# Tuning a minibinder against a Cardiobacterium acetyltransferase

The starting design is a 70-residue helical minibinder that lays its second helix against a GNAT family N-acetyltransferase from Cardiobacterium. All structures and effects on binding described here are computed, not measured.

Target sequence, possibly one domain of the protein: MADLTYRTMTAADILAALALWRSIPGLALDAADEPAALAAFLERNPELSEVALANGNIIATLLCGEDGRRATFYHLAVAEHWRGHGIAHHLLTRAENRLRARGITKMRLLVLGDNALGNAYWPKQGWRQQTELNYYSKSLI

Starting binder: NEPKKQVDWIKEEFEEMKKAGDYDKSYLRWLKANAETAYYDPETRKLMSDEEKKEYEKIIKELKEVMKKN

Predicted complex (target, then binder):
Amino acid sequence: MADLTYRTMTAADILAALALWRSIPGLALDAADEPAALAAFLERNPELSEVALANGNIIATLLCGEDGRRATFYHLAVAEHWRGHGIAHHLLTRAENRLRARGITKMRLLVLGDNALGNAYWPKQGWRQQTELNYYSKSLI
Amino acid sequence: NEPKKQVDWIKEEFEEMKKAGDYDKSYLRWLKANAETAYYDPETRKLMSDEEKKEYEKIIKELKEVMKKN
Repeated sequence: MADLTYRTMTAADILAALALWRSIPGLALDAADEPAALAAFLERNPELSEVALANGNIIATLLCGEDGRRATFYHLAVAEHWRGHGIAHHLLTRAENRLRARGITKMRLLVLGDNALGNAYWPKQGWRQQTELNYYSKSLI
Repeated sequence: NEPKKQVDWIKEEFEEMKKAGDYDKSYLRWLKANAETAYYDPETRKLMSDEEKKEYEKIIKELKEVMKKN
């Protein structure tokens, strides 16, 4: 088994994280995922985002931010050739512990409706789909 | 004494796949994404020698060709 390590994400990880995300079919990237935007996100949310490394290479990520009321997860991604090793669970556990230490009691995320794997995964992890809410967005550009 | 260049580890991983005869599609995508992300990043590219740029161009081309066939 390769040497797996886990740690918080820093700006030095951004290019490797982007490489991972670009390698995963169906993972949507937008302007918020440009290197400068990611660096700003990490600076605003220090020590919340996580990476997993195998032999020094990033093979999984979890972005996490919080605004004092709720946490939001983005880009929980595991390289396909590393799936089934409990990596996503470890990343989530690490992030949840840090959020609890900050007094955050609720976490949220969004899953595309046609993402069968994601929509099967999260309920198994104890997450509840909130069907009583509507999600609205509006572009400022 | 110098750390292994990223392009060199990508080449090594690709050569190991060739030797094994096992072209896992997801692994190829991962290698290609790493190579392209580094090669097309303006800040990283500024630090590359001309030889490194050519090595990236060659490995990206080879990865693309293998991915078309497999």

At one end of helix 2, binder Ser26 and Tyr27 rest on target Glu80 and His81, respectively. Binder Arg29 forms a salt bridge with target Glu80, lies against target Pro25 and hydrogen-bonds to the backbone of target Ser23. Beside it, binder Trp30 touches target Ser23, Asn57, Ile59 and His81.

Farther along, binder Ala33, Asn34, Thr37 and the loop residue Asp41 follow the target helix that carries Leu15, Ala19, Arg22 and Ser23. From helix 1, binder Trp9 reaches target Asn57. Every substitution below is in the binder, and each mutant is built on and compared with the baseline, the best design so far.

## 1. Y27R+A33F

With Y27R+A33F introduced, the predicted affinity for the target falls. In the baseline, binder Tyr27 lies on target His81, and binder Ala33 sits against target Ala19, Arg22 and Ser23. The mutant cannot be placed reliably. A phenyl ring may be too large for the space a methyl group occupied, though the loss of the tyrosine could also contribute.

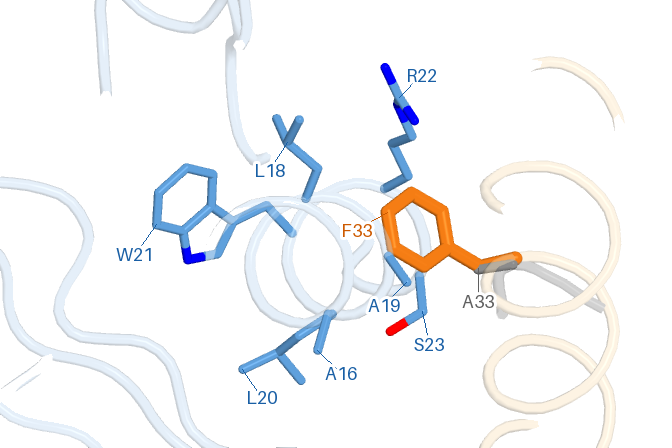
A33F laid onto the earlier pose near target Ala19, Arg22 and Ser23, with the old side chain gray, the new one orange and target residues blue. Each close-up shows one of several predicted models, with close polar atoms joined by dashes; some don't hold up in repeat predictions, and the text doesn't count them.

## 2. A33L

The A33L mutant loses predicted affinity. Its position on the target is again uncertain, and this time binder position 33 alone is responsible. Leucine suits helices and is nonpolar like alanine, so the likely problem is its bulk where the two helices meet.

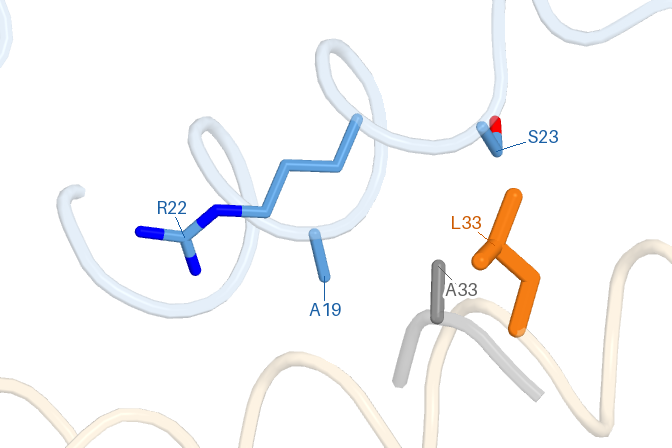
A33L beside target Ala19, Arg22 and Ser23.

## 3. A33D

As I read the prediction, A33D is a loss for binding. Aspartate might seem a partner for nearby target Arg22, but no dependable arrangement emerges. Pressing a carboxylate against target Ala19 and Ser23 would strip away its water, which may cost more than a salt bridge could repay.

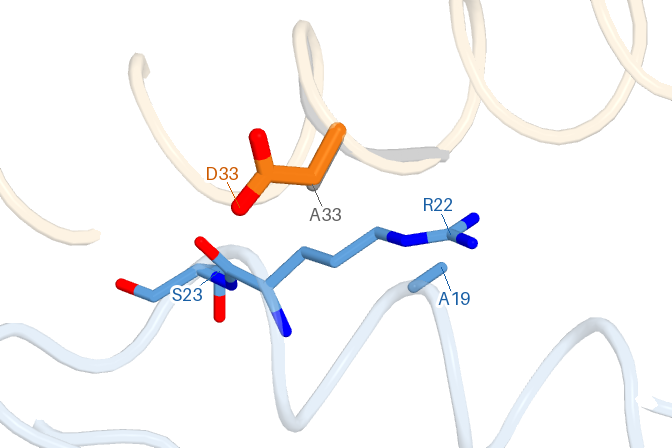
A33D laid onto the earlier pose, with target Ala19, Arg22 and Ser23.

## 4. Y27L+W30F

Y27L+W30F appears to improve modelled binding. Binder Leu27 keeps the tyrosine's contact with target His81 and adds target Trp82. Binder Phe30 retains target Ser23 and Ile59, but trades the polar Asn57 and His81 for the nonpolar Leu20, Ala79 and Trp82. Elsewhere, binder Asp24 gains a hydrogen bond to target His81, while binder Ala33 loses touch with target Arg22.

The smaller side chains seem to settle into a hydrophobic patch that their predecessors reached only partly. Neither can be credited separately, and both enter the baseline.

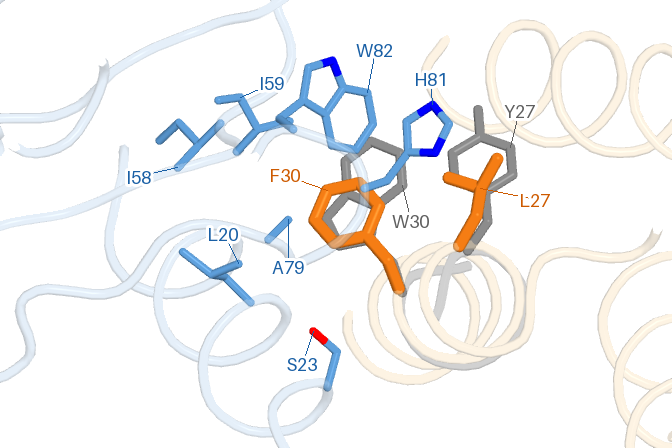
Y27L+W30F among target Leu20, Ser23, Ile59, Ala79, His81 and Trp82.

## 5. A33V+D41I

Predicted affinity after A33V+D41I is reduced. Binder Val33 touches target Arg22 as well as Ala19 and Ser23, and binder Ile41 stays on target Leu15. Binder Trp9 also picks up target Asn55. However, binder Arg29 loses its salt bridge to target Glu80, and binder Asn34 and Thr37 lose target Ala19 and Leu15, respectively. Branched valine may wedge the helices apart, although the effect of D41I cannot be separated out.

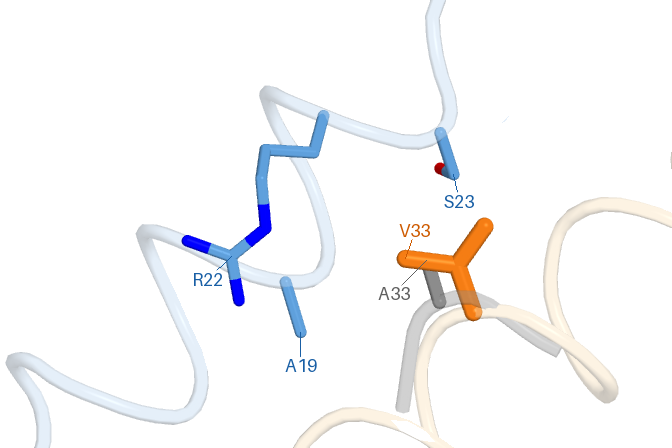
A33V facing target Ala19, Arg22 and Ser23.

## 6. W9T+D24L

The W9T+D24L mutant is predicted to be a far worse binder than the baseline. It finds no reliable placement. Threonine removes the large ring that met target Asn57, and leucine cannot make the hydrogen bond that binder Asp24 formed with target His81. Either loss could matter.

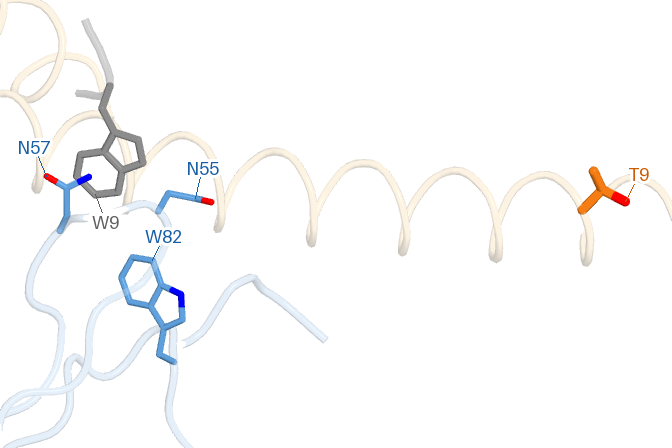
W9T laid onto the earlier pose, with target Asn55, Asn57 and Trp82.

## 7. W9L

With W9L introduced, predicted affinity falls sharply. The binding mode becomes uncertain even though binder Asp24 is retained. Contact with target Asn57 seems too modest to explain so large an effect, so binder Trp9 may also brace helix 2 in a way that smaller side chains cannot.

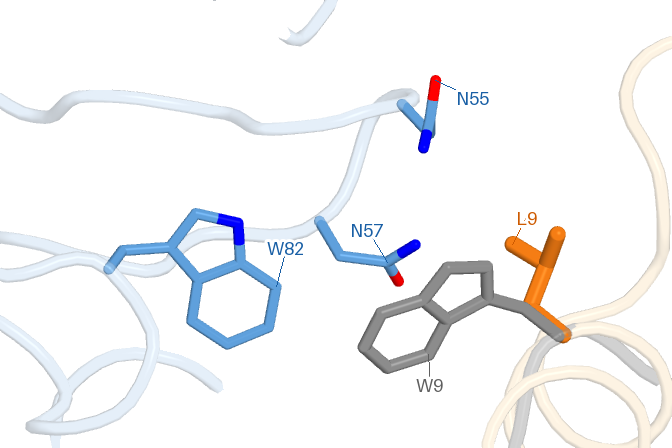
W9L laid onto the earlier pose, with target Asn55, Asn57 and Trp82.

## 8. S49T

The S49T mutant gains predicted affinity. Binder position 49 lies in a loop, and neither serine nor threonine makes lasting contact with the target, so the contacts do not explain the gain. The extra methyl group might restrict the loop's motion. Thr49 joins the baseline.

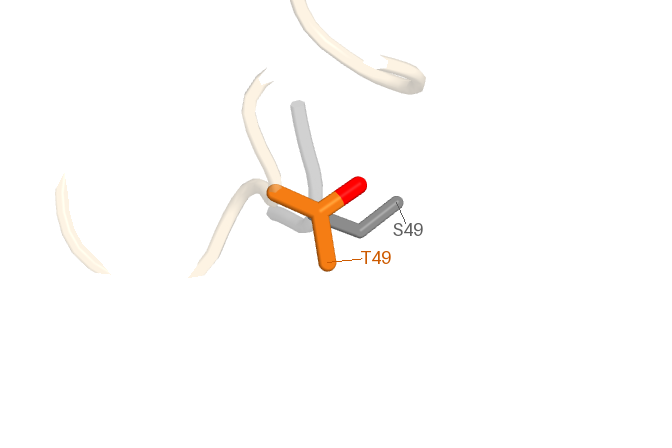
S49T, with no target residue close enough to draw.

## 9. Q6K+L47K

I read Q6K+L47K as a predicted loss for binding. Binder Gln6 in helix 1 has no regular target partner, and its replacement only grazes target Ala16 and Asn57. Binder position 47, in helix 3, stays off the interface. Exchanging its leucine for a charged residue could disturb the binder's own packing, but the contacts offer no clear cause.

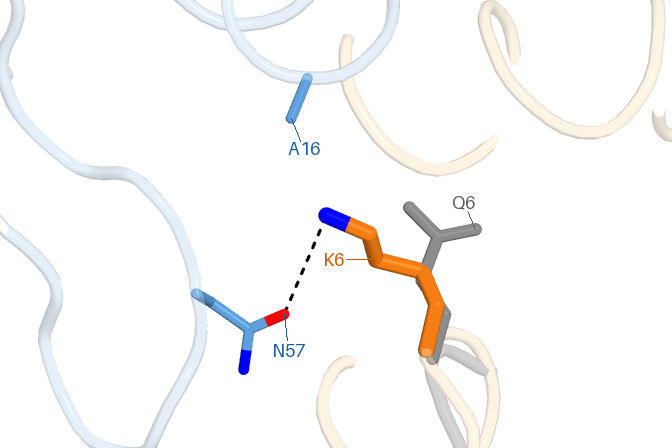
Q6K near target Ala16 and Asn57.

## 10. Q6K+P42A

Q6K+P42A appears to improve computed binding. Neither binder position holds a contact with the target before or after. Alanine in place of proline may let the start of helix 3 settle differently, but P42A is not tested alone, and Q6K has now accompanied both a loss and a gain. Both substitutions are carried forward.

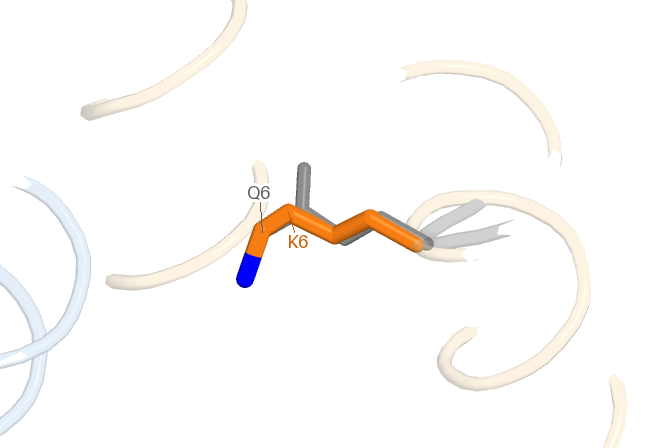
Q6K, with no target residue within drawing distance.

## 11. S26G+K58D

Expected affinity after S26G+K58D is reduced. Binder Ser26 rests against target Glu80, which glycine only brushes, while binder position 58 in helix 4 stays clear of the target. Binder Phe30 loses target Ser23 and binder Ala33 regains target Arg22, suggesting a shift of helix 2. Both glycine and aspartate tend to weaken helices, so either could contribute.

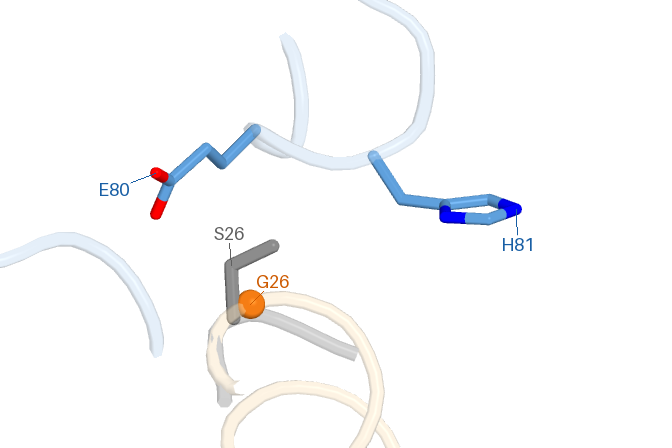
S26G beside target Glu80 and His81.

## 12. R29K+F30L

The R29K+F30L mutant is modelled as a far worse binder than the baseline. Binder Lys29 keeps the positive charge but loses the salt bridge to target Glu80 and the backbone hydrogen bond, merely skimming target Ser23 and Pro25. Binder Leu30 holds target Leu20 and Trp82 but gives up Ser23, Ile59 and Ala79. Both swaps look conservative, yet lysine lacks arginine's broad hydrogen-bonding head, and leucine lacks the reach of a phenyl ring.

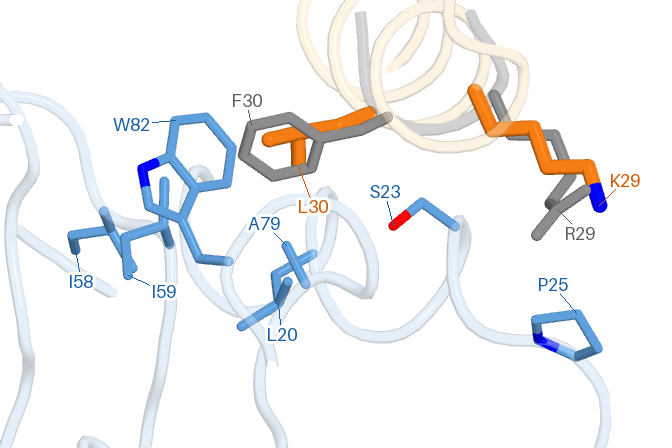
R29K+F30L with target Leu20, Ser23, Pro25, Ile59, Ala79 and Trp82.

## 13. S26G+L47K

With S26G+L47K introduced, computed affinity falls. Binder Gly26 hardly reaches target Glu80, and binder Lys47 remains away from the interface. Target Ser23 loses both its backbone hydrogen bond from binder Arg29 and its contact with binder Phe30. A looser start to helix 2 is plausible, though the substitutions may share responsibility.

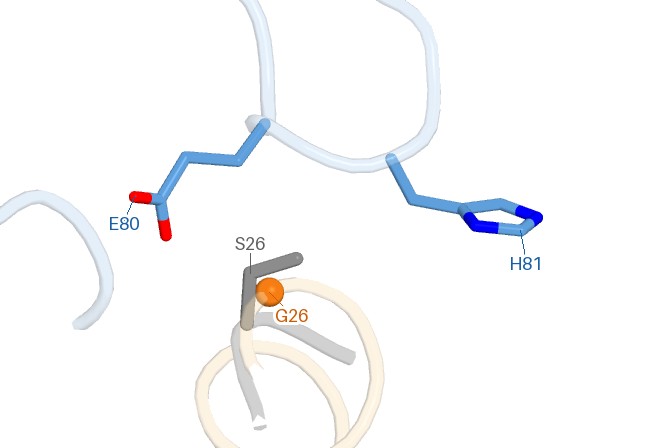
S26G with target Glu80 and His81.

## 14. F14L+S26G

The F14L+S26G mutant roughly keeps its predicted affinity, and the baseline stays as it is. Binder position 14 in helix 1 has no persistent target contact with either side chain. Binder Gly26 again has only a faint contact with target Glu80, but the rest of the interface holds. The cost of this glycine, if any, seems to depend on its companion substitution.

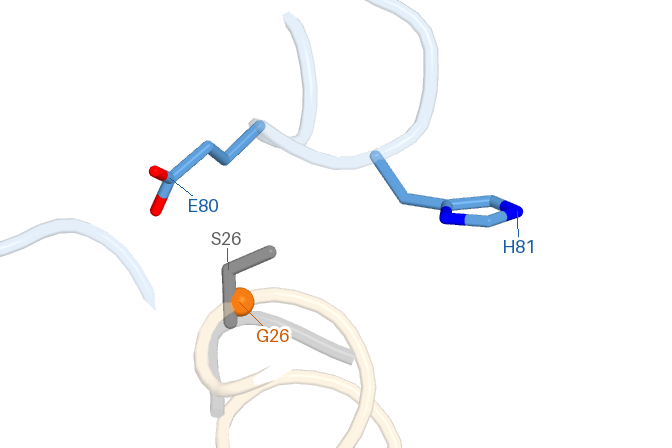
S26G near target Glu80 and His81.

## 15. P3L+E13S

The way I see it, P3L+E13S is a large loss for predicted binding. Neither helix 1 position engages the target, yet the interface rearranges. Binder Trp9 gains target Trp82, and binder Ser26 hydrogen-bonds to the backbone of target His81. Meanwhile, binder Phe30 and Asn34 lose target Ser23 and Ala19, respectively. Changes in helix 1 may alter how helix 2 is presented, and new contacts need not mean a better fit.

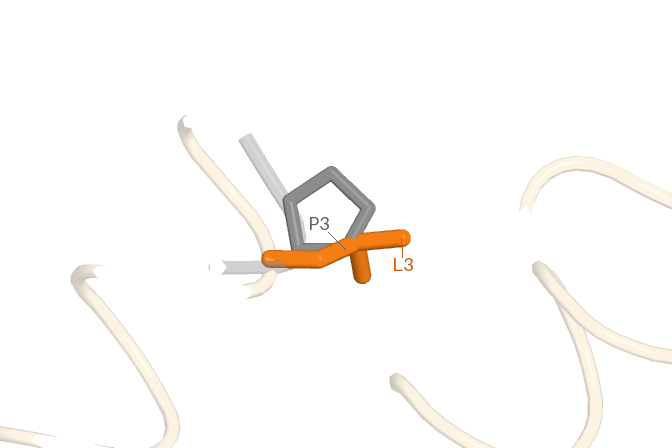
P3L, with no target residue near enough to show.

## 16. P3L+L47K

P3L+L47K appears to have little effect on modelled binding, and neither substitution is kept. Both binder positions remain off the interface. Tolerance of P3L here points toward E13S, or its combination with P3L, as the trouble in the previous mutant. L47K likewise does not always bring a loss.

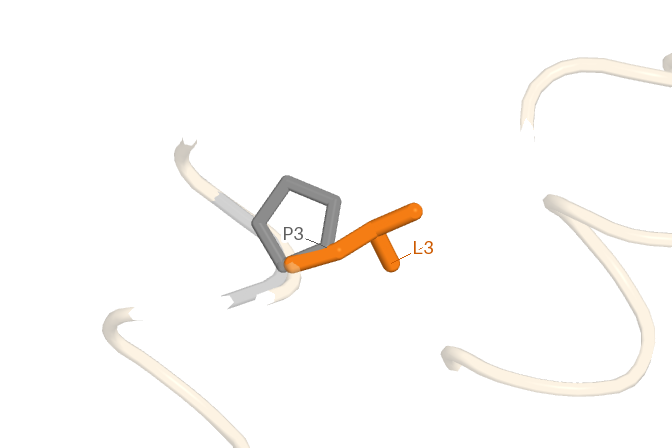
P3L, without any target residue in drawing range.

## 17. L27I+R29E

Predicted affinity after L27I+R29E is greatly reduced. No trustworthy pose remains. Replacing binder Arg29 with glutamate would put a negative charge near target Glu80, probably turning attraction into repulsion. Isoleucine may also fit target His81 and Trp82 less well than binder Leu27 does.

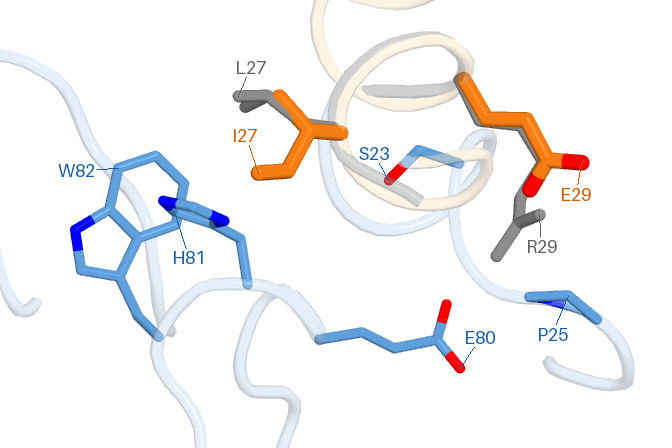
L27I+R29E laid onto the earlier pose, with target Ser23, Pro25, Glu80, His81 and Trp82.

## 18. S26G+F30L

The S26G+F30L mutant is expected to bind far worse than the baseline. Binder Leu30 keeps only target Leu20 from the patch that phenylalanine covered. Binder Gly26 leaves target Glu80, and binder Thr37 loses target Ala19. The other S26G mutants fare better and both F30L mutants suffer heavily, which implicates the missing ring without isolating it.

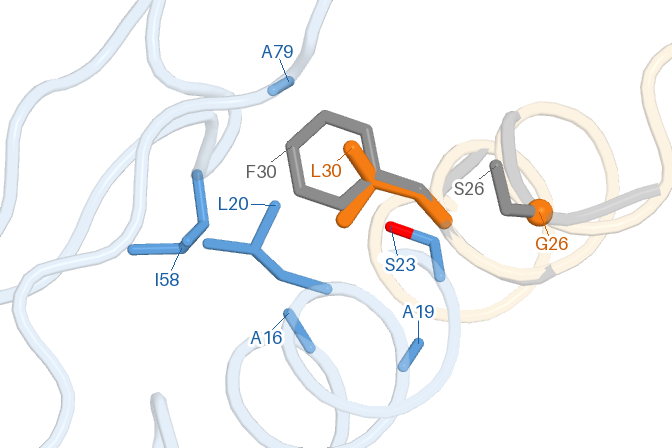
S26G+F30L, with the old binder laid onto the new pose near target Ala19, Leu20, Ser23 and Ala79.

## 19. R29Q+T44N

With R29Q+T44N introduced, predicted affinity falls steeply. Binder Gln29 still touches target Ser23, but loses the backbone hydrogen bond and the interactions with target Pro25 and Glu80. In helix 3, binder Asn44 gives up threonine's glancing contact with target Leu15. The shorter, neutral side chain at position 29 is the likelier cause, since much more changes there.

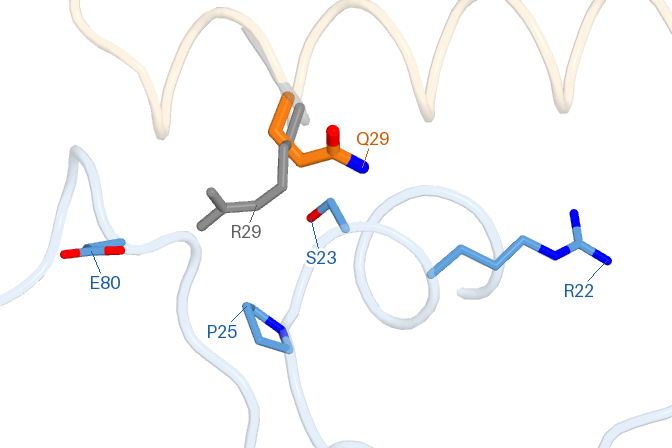
R29Q with target Arg22, Ser23, Pro25 and Glu80.

## The final design and what the target favors

The best design is mutant 10, which carries Q6K+Y27L+W30F+P42A+S49T relative to the start. It is predicted to bind far better than the starting design, with a confidently modelled interface.

Final binder: NEPKKKVDWIKEEFEEMKKAGDYDKSLLRFLKANAETAYYDAETRKLMTDEEKKEYEKIIKELKEVMKKN

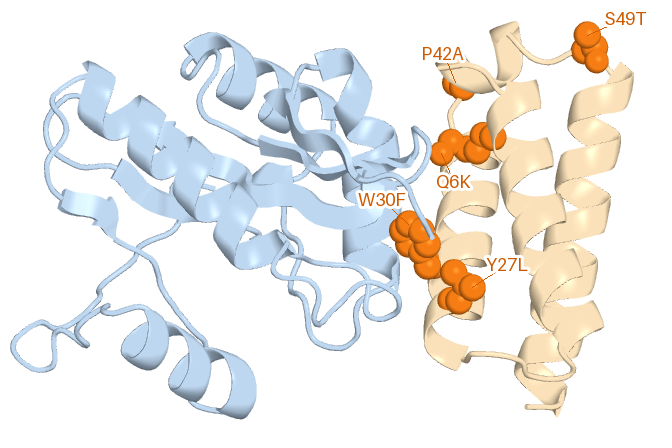
The final complex, with the target pale blue, the binder pale orange and side chains that differ from the start as orange spheres.

The predictions favor an interface carried by binder helix 2. Phenylalanine at position 30 covers target Leu20, Ser23, Ile59, Ala79 and Trp82, with leucine at 27 alongside on target His81 and Trp82. Arginine at 29 links target Glu80 to the backbone of target Ser23. Position 33 does best as a small alanine, while binder Thr37 lies against target Leu15 and Ala19 and hydrogen-bonds to target Arg22.

Outside that helix, the predictions favor keeping the large ring of binder Trp9 and, less certainly, the hydrogen bond from binder Asp24 to target His81. Binder Thr49 and the pairing of Lys6 with Ala42 help for reasons the contacts do not reveal.

In the binder, the predictions argue against bulk or negative charge at 33 and against shrinking Trp9. On the evidence of paired substitutions, they also disfavor leucine at 30 and replacing Arg29, even with lysine.